The target is a 3-hydroxyacyl-CoA dehydrogenase from Propionibacteriales, possibly a single domain of it.

Target sequence: MAEAGAPFSAYRTTVREEWLDYNGHMNDASYSVALSEANEVLLETLGLSAGYREEHQSSMFTVETHVRYLAECSRGQSLTASTVVVDADPRRLRLHTELLDDQGRPVATGETLYLHVDIGLGRVTELPADRLRAVEDLRAAHAALPRPAHLGLGVGAPRQRPREDTRQGAERG

Starting minibinder, 67 residues: MKRVEIEVELREEGGKLILYVFGDIYPADGMRIRQIFMYQVDPNDPEAILKHAKLNIDLILRHAAKL

Computed backbone of the complex, before any changes:
């Protein structure tokens, strides 16, 4: 929407008492809570949230997140979220969400990779056609937006460290 | 939960010091879950660096405990 222009921005909250550390600032864990809540509102809008799980026995599973902490937040501070769909295919949805203060400045960002999973099978499966169309329409609407800074850093990227997987034998056992 | 791997790195990127905390959680059945936390830190404040490393390691461990 603005077809071509607007991030998804329905999430609003204030920094809650239980989100604070002993110094009165929002603790690291609570940024992840707020980012997750913001993403959930988008998933609800796409019909991919709790009702979808009940009806389709499938869910969007978070399999990778990258959280960047940019600024401290204090008791009662207002936060909004700005979320864009940065990539999607029949099995995957990648979101980039900024938490914004009341001046529109980012206080944190979260990039999240979701996979569509059939709960009974425990396997990645394809979205139904109507849900995929909704996701693709939103991605197309977001494609004209300026790309978020730092997109793709860490999320989905392999770590560059040699590692022998000792579980090779377990696969045969 | 079968295994969790945690790695903490300090990287200098563009004149800034960045704390990375990487978590890979391997459930007994199912897909690996990866969590990455990134925080620009002040090299002259090692207590803050350790604080954020611990807090984000705790987040990874709490997530792993639920699986």
């Amino acid at each position: 929407m603005a077809e071509a222009g607007a991030p998804f921005s329905a999430y609003r909250t204030t920094v809650r008492e239980e989100w604070l550390d002993y110094n009165g600032h929002m603790n690291d864990a609570s940024y992840s809570v707020a980012l997750s809540e913001a993403n959930e509102v988008l998933l609800e809008t796409l019909g991919l949230s709790a009702g979808y799980r009940e009806e389709h026995q499938s869910s969007m599973f978070t399999v990778e997140t990258h959280v960047r902490y940019l600024a401290e937040c204090s008791r009662g501070q207002s936060l909004t979220a700005s979320t864009v769909v940065v990539d999607a295919d029949p099995r995957r949805l990648r979101l980039h969400t900024e938490l914004l203060d009341d001046q529109g400045r980012p206080v944190a960002t979260g990039e999240t990779l979701y996979l569509h999973v059939d709960i009974g099978l425990g396997r990645v499966t394809e979205l139904p056609a109507d849900r995929l169309r909704a996701v693709e329409d939103l991605r197309a609407a977001h494609a004209a937006l300026p790309r978020p800074a730092h997109l793709g850093l860490g999320v989905g990227a392999p770590r560059q460290r040699p590692r022998e997987d000792t579980r090779q034998g377990a696969e045969r056992g | 939960m079968k295994r969790v791997e945690i790695e903490v790195e300090l990287r200098e990127e563009g004149g800034k010091l960045i704390l990375y905390v990487f978590g890979d959680i391997y459930p007994a059945d199912g897909m690996r879950i990866r969590q990455i936390f990134m925080y620009q830190v002040d090299p002259n404040d090692p207590e803050a660096i350790l604080k954020h490393a611990k807090l984000n390691i705790d987040l990874i461990l709490r997530h792993a405990a639920k699986l």

The site centers on a target strand, F61 to Y69, which pairs backbone to backbone with the binder's third strand. Nearby lie a target helix carrying D28 and A29 and a target loop around G154 to R159. All structures and outcomes here come from computational prediction, not measurement. Every change is made to the binder.

## Variant 1: R34→T and N56→F

Binder R34, on the third strand, forms a salt bridge with target E64, while N56, on the binder's helix, hydrogen-bonds to target D28 and Y69. What happens with threonine and phenylalanine?

Result: The variant ranks far lower, with no reliable placement on the target. Losing those polar contacts may be the cause, though neither change is isolated.

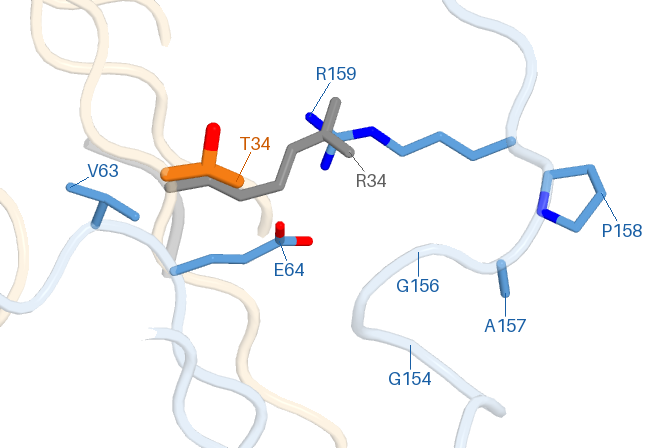
R34→T near target V63, E64 and R159, with the old side chain gray, the new one orange and target residues blue. Each close-up shows one of several predicted models, with close polar atoms joined by dashes; some don't hold up in repeat predictions, and the text doesn't count them.

## Variant 2: R3→L and F22→Y

On the binder's first two strands, R3 has no lasting target contact and F22 rests against target R159. How do leucine and tyrosine fare?

Result: The calculation disfavors them. L3 stays uninvolved and Y22 touches target R159 and R163, but binder M31 loses target V63, which may explain the drop.

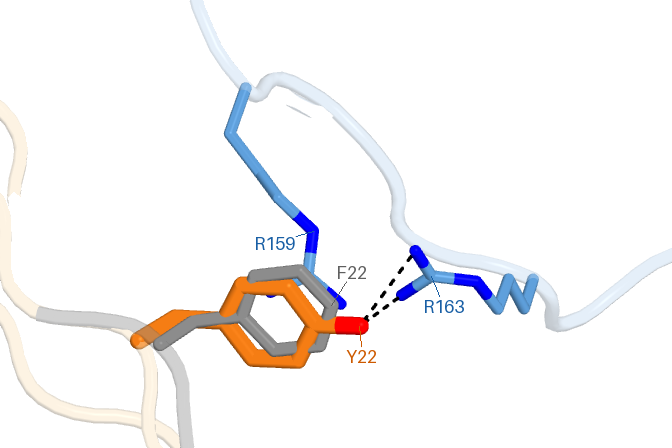
F22→Y beside target R159 and R163.

## Variant 3: H52→M

H52, on the binder's helix, hydrogen-bonds to target D28. What does methionine do here?

Result: It brings a large predicted loss and an uncertain pose. Methionine cannot donate a hydrogen bond to the carboxylate, which probably contributes.

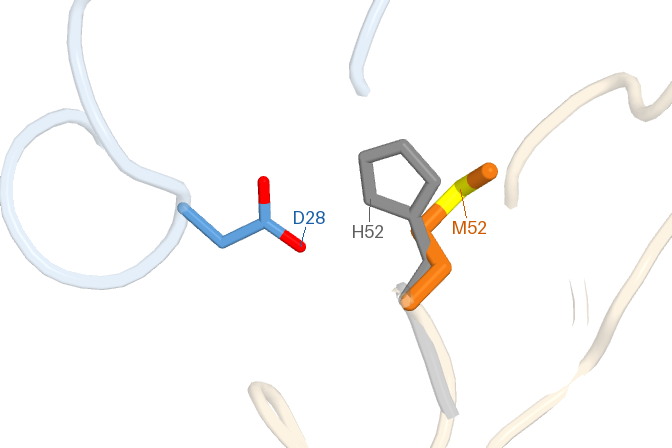
H52→M near target D28, with the variant laid onto the earlier design's pose.

## Variant 4: R32→K and H52→R

Binder loop residue R32 grazes target V63 and E64, and H52 bonds to target D28. What follows from lysine and arginine?

Result: This pair is strongly disfavored. R52 forms a salt bridge with target D28, K32 brushes only target V63, and binder F22 leaves target R159. These contacts do not readily explain so large a fall.

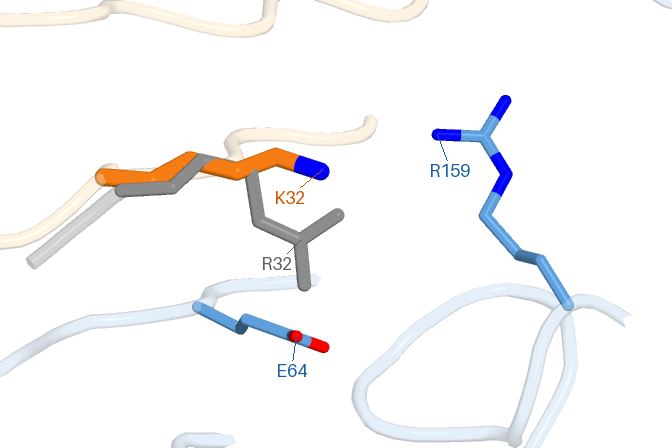
R32→K near target E64 and R159.

## Variant 5: R34→Q and I36→Y

Binder R34 and I36 both pair with the target strand, their side chains lying against target E64 and H66. How do glutamine and tyrosine compare?

Result: They rank far lower, and no dependable pose emerges. A bulky ring at 36 may disturb the pairing, but the two effects cannot be separated here.

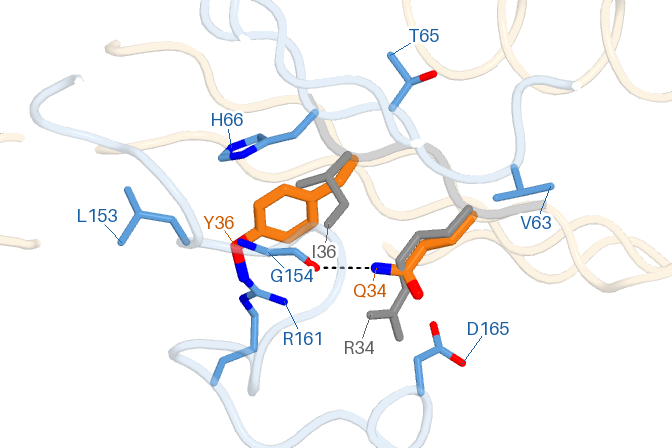
I36→Y and R34→Q near target V63, T65 and H66.

## Variant 6: Y39→R

Binder Y39, farther along the third strand, leans on target Y69. What is the effect of arginine?

Result: A large predicted gain makes this the best design so far, and R39 is carried forward. It still touches target Y69 and adds a salt bridge with target D28, probably the source of the gain. The pose shifts, and binder R34 loses its bridge to target E64 and its hydrogen bond to target A157.

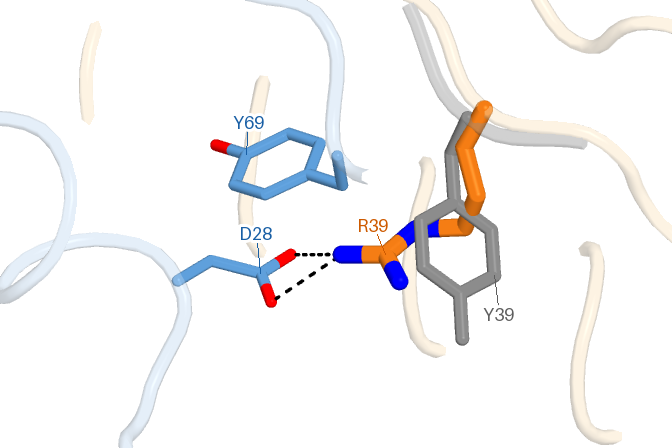
Y39→R beside target D28 and Y69.

## Variant 7: D29→Y and I33→V

Binder D29 sits in a loop without consistent target contact, while I33, on the third strand, touches target V63. Do tyrosine and valine matter?

Result: The ranking is about the same, so neither is kept. Y29 finds no steady partner, and the smaller V33 still reaches target V63.

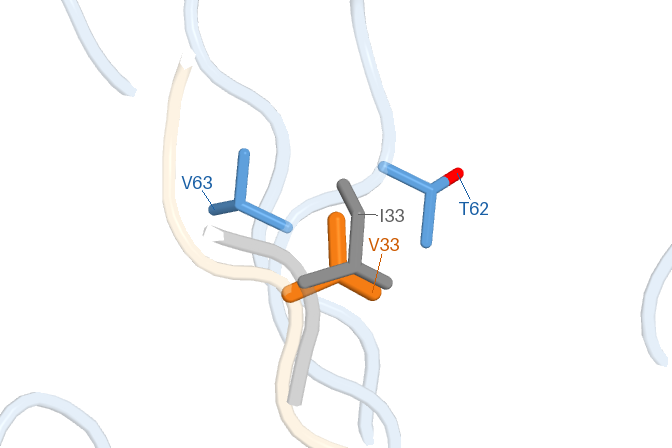
I33→V beside target T62 and V63.

## Variant 8: I36→L and N56→R

Binder I36 lies against target H66, and N56 hydrogen-bonds to target D28 and Y69. What comes of leucine and arginine?

Result: The pair is expected to hurt greatly, and the binder's placement is unclear. Either the strand-favoring branch of isoleucine or the compact amide of asparagine may be missed.

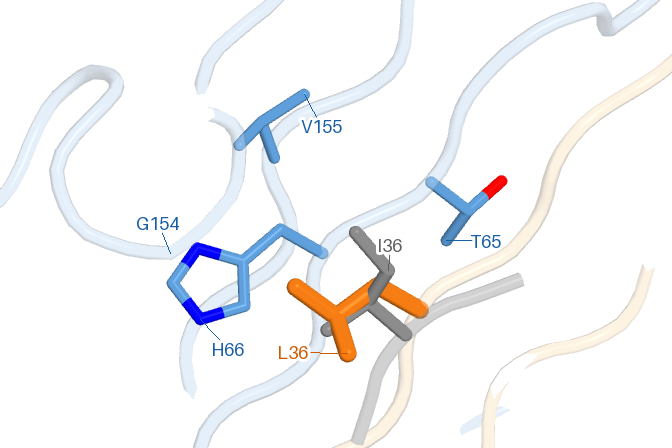
I36→L near target T65, H66 and G154.

## Variant 9: G23→W and I36→H

Binder G23, on the second strand, has no regular target partner, whereas I36 pairs with target T65 and V67. How do tryptophan and histidine do?

Result: The predicted loss is large, with no trustworthy pose. Tryptophan could crowd the binder's own fold, or histidine could fit poorly beside target H66.

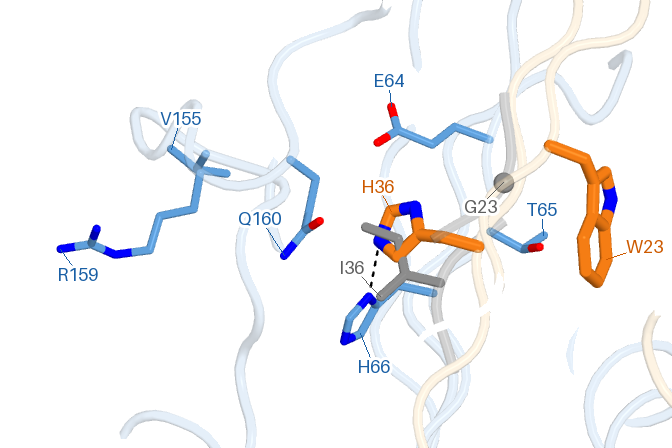
I36→H and G23→W near target E64, T65 and H66.

## Variant 10: I33→N

Binder I33 makes a nonpolar contact with target V63. What if it becomes polar asparagine?

Result: The calculation is indifferent, and I33 stays. N33 keeps that contact and hydrogen-bonds to the backbone of target T62, suggesting a tolerant position.

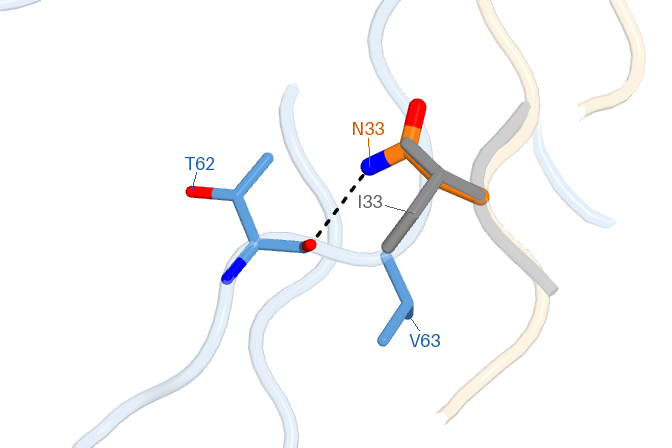
I33→N beside target T62 and V63.

## Variant 11: R39→W

Binder R39 bridges to target D28 and rests on target Y69. How does tryptophan compare?

Result: It ranks lower. W39 and now binder N56 both lie against target Y69, but the salt bridge is gone. Aromatic surface apparently does not make up for the charge.

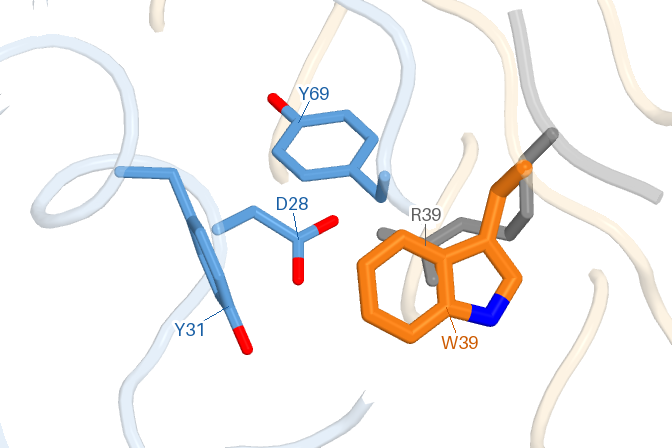
R39→W near target D28, Y31 and Y69.

## Variant 12: R11→A and R39→P

Binder R11, on the first strand, has no stable target contact, while R39 engages target D28 and Y69. What do alanine and proline bring?

Result: A predicted loss. A11 remains uninvolved, and P39 touches target Y69 without the salt bridge. In the shifted pose, binder E13 bridges to target R68, but binder M38 loses its backbone bond to target Y69. The missing charge and proline's strain on a strand are plausible causes.

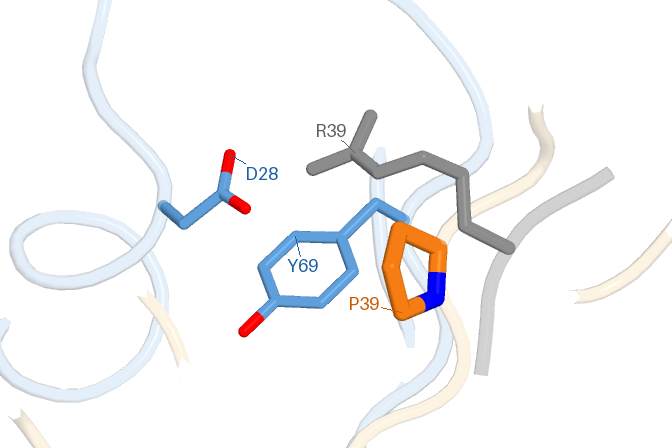
R39→P beside target D28 and Y69.

## Variant 13: Q35→D and L59→Q

Binder Q35, on the third strand, only skims target T65, and L59, on the binder's helix, touches target A29. What happens with aspartate and glutamine?

Result: The variant ranks far lower and sits differently on the target. D35 hydrogen-bonds to target H66 and bridges to target R68, while Q59 meets target G152 and L153. Losing leucine may unseat the helix, although either change could be responsible.

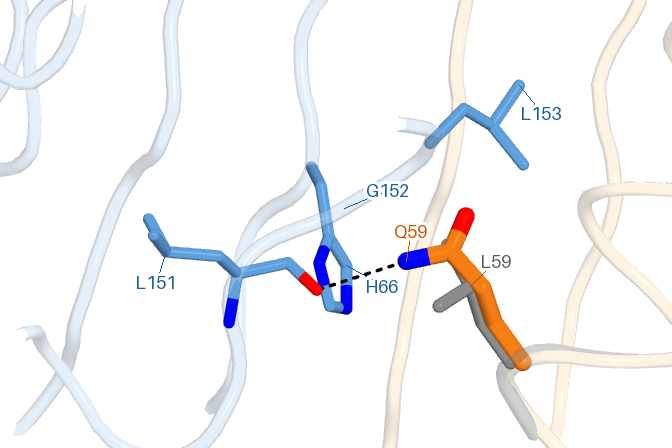
L59→Q near target H66, G152 and L153, with the old binder laid onto the new pose.

## Variant 14: M31→Y and R34→Q

Binder loop residue M31 nestles against target V63 and L115, and R34 lies on target E64. Where do tyrosine and glutamine rank?

Result: About level, so neither is adopted. Y31 touches target V124 instead, and Q34 retains the backbone bonds to target V63 and T65, which may matter more than its side chain.

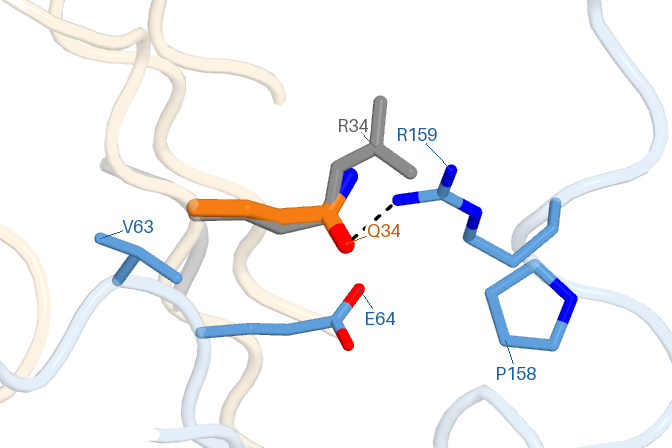
R34→Q near target V63, E64 and R159.

## Variant 15: M31→I and M38→E

Binder M31 touches target V63 and L115, while M38, on the third strand, lies across target H66 and R68. How do isoleucine and glutamate fare?

Result: The calculation favors the pair, and both join the best design so far. The pose shifts, with I31 keeping the same partners. E38 hydrogen-bonds to target H66 and bridges to target R68. That polar match may explain the gain, though I31 could share the credit.

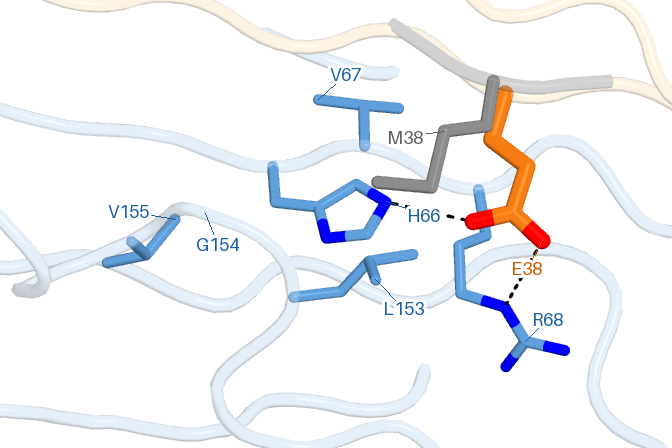
M38→E beside target H66, V67 and R68.

## Variant 16: R34→L

Binder R34 now touches target E64 and hydrogen-bonds to the backbone of target G154 and A157. What does leucine do?

Result: The ranking hardly moves, and R34 remains. L34 preserves the strand pairing and rests on target E64 and G154, so the bonds to the loop appear replaceable.

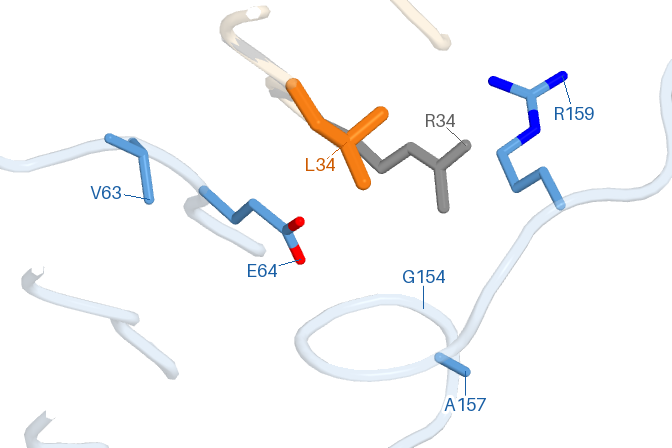
R34→L near target E64, G154 and A157.

## Variant 17: E38→N

Binder E38 hydrogen-bonds to target H66 and bridges to target R68. What if neutral asparagine takes its place?

Result: There is no clear predicted gain or loss, and E38 stays. In a shifted pose, N38 keeps the strand pairing and the bond to target H66, suggesting that the salt bridge is dispensable.

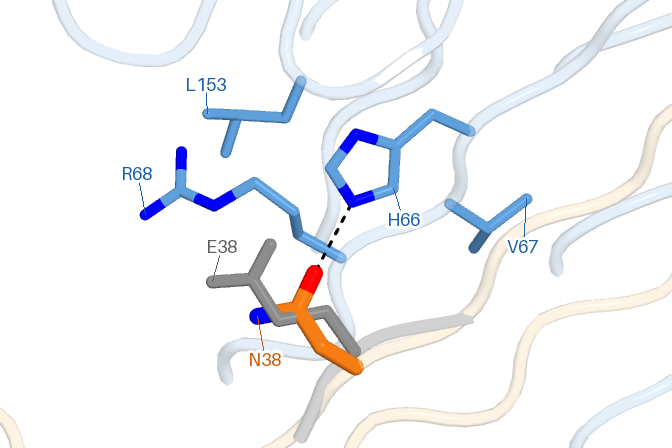
E38→N beside target H66, V67 and R68.

## Variant 18: R34→E and E38→M

Binder R34 contacts target E64, G154 and A157, and E38 engages target H66 and R68. What follows from glutamate at 34 and methionine at 38?

Result: Together they are expected to hurt. E34 hydrogen-bonds to target H66 but sits near the like charge of target E64, while M38 touches target R68 without polar side-chain bonds. The pose shifts, and binder I31 loses target V63. Repulsion and the lost bonds may both contribute.

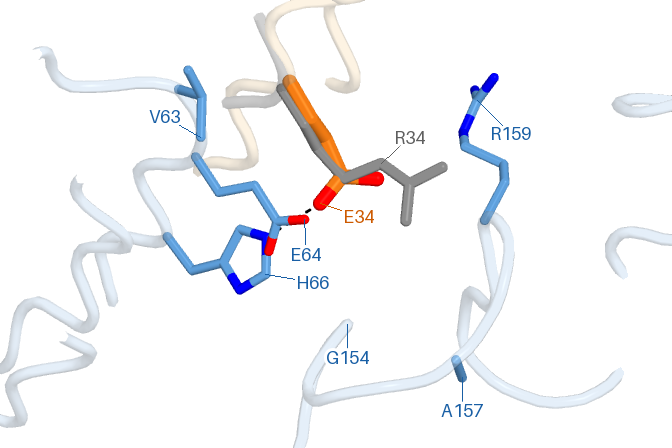
R34→E near target E64, H66 and R159.

## What the predictions favor

The best design overall is variant 15, which carries M31→I, M38→E and Y39→R. It ranks far higher than the start, and its interface is predicted with confidence.

Final sequence: MKRVEIEVELREEGGKLILYVFGDIYPADGIRIRQIFERQVDPNDPEAILKHAKLNIDLILRHAAKL

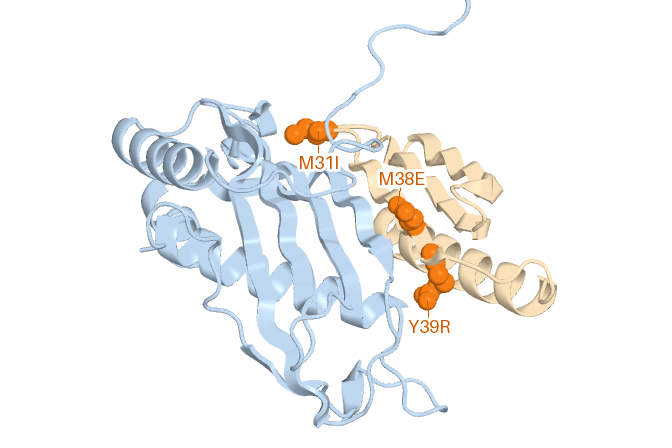
The final complex, with the target pale blue, the binder pale orange and side chains that differ from the start as orange spheres.

The predictions favor a binder strand whose positions 34, 36 and 38 pair with the backbone of target V63 to Y69. The clearest side-chain preference is arginine at binder position 39, reaching target D28 while resting on target Y69. At 38, a polar residue that hydrogen-bonds to target H66 appears suitable, charged or neutral, alongside a nonpolar residue at 31 against target V63 and L115.

Binder I36, H52, N56 and L59 are best retained, since every variant replacing one ranks far lower, although only H52 is changed alone. Positions 33 and 34 are more forgiving. The calculation disfavors aromatic residues or proline at 39 and, on the evidence of paired changes only, rings at 36 and a negative charge at 34 beside target E64.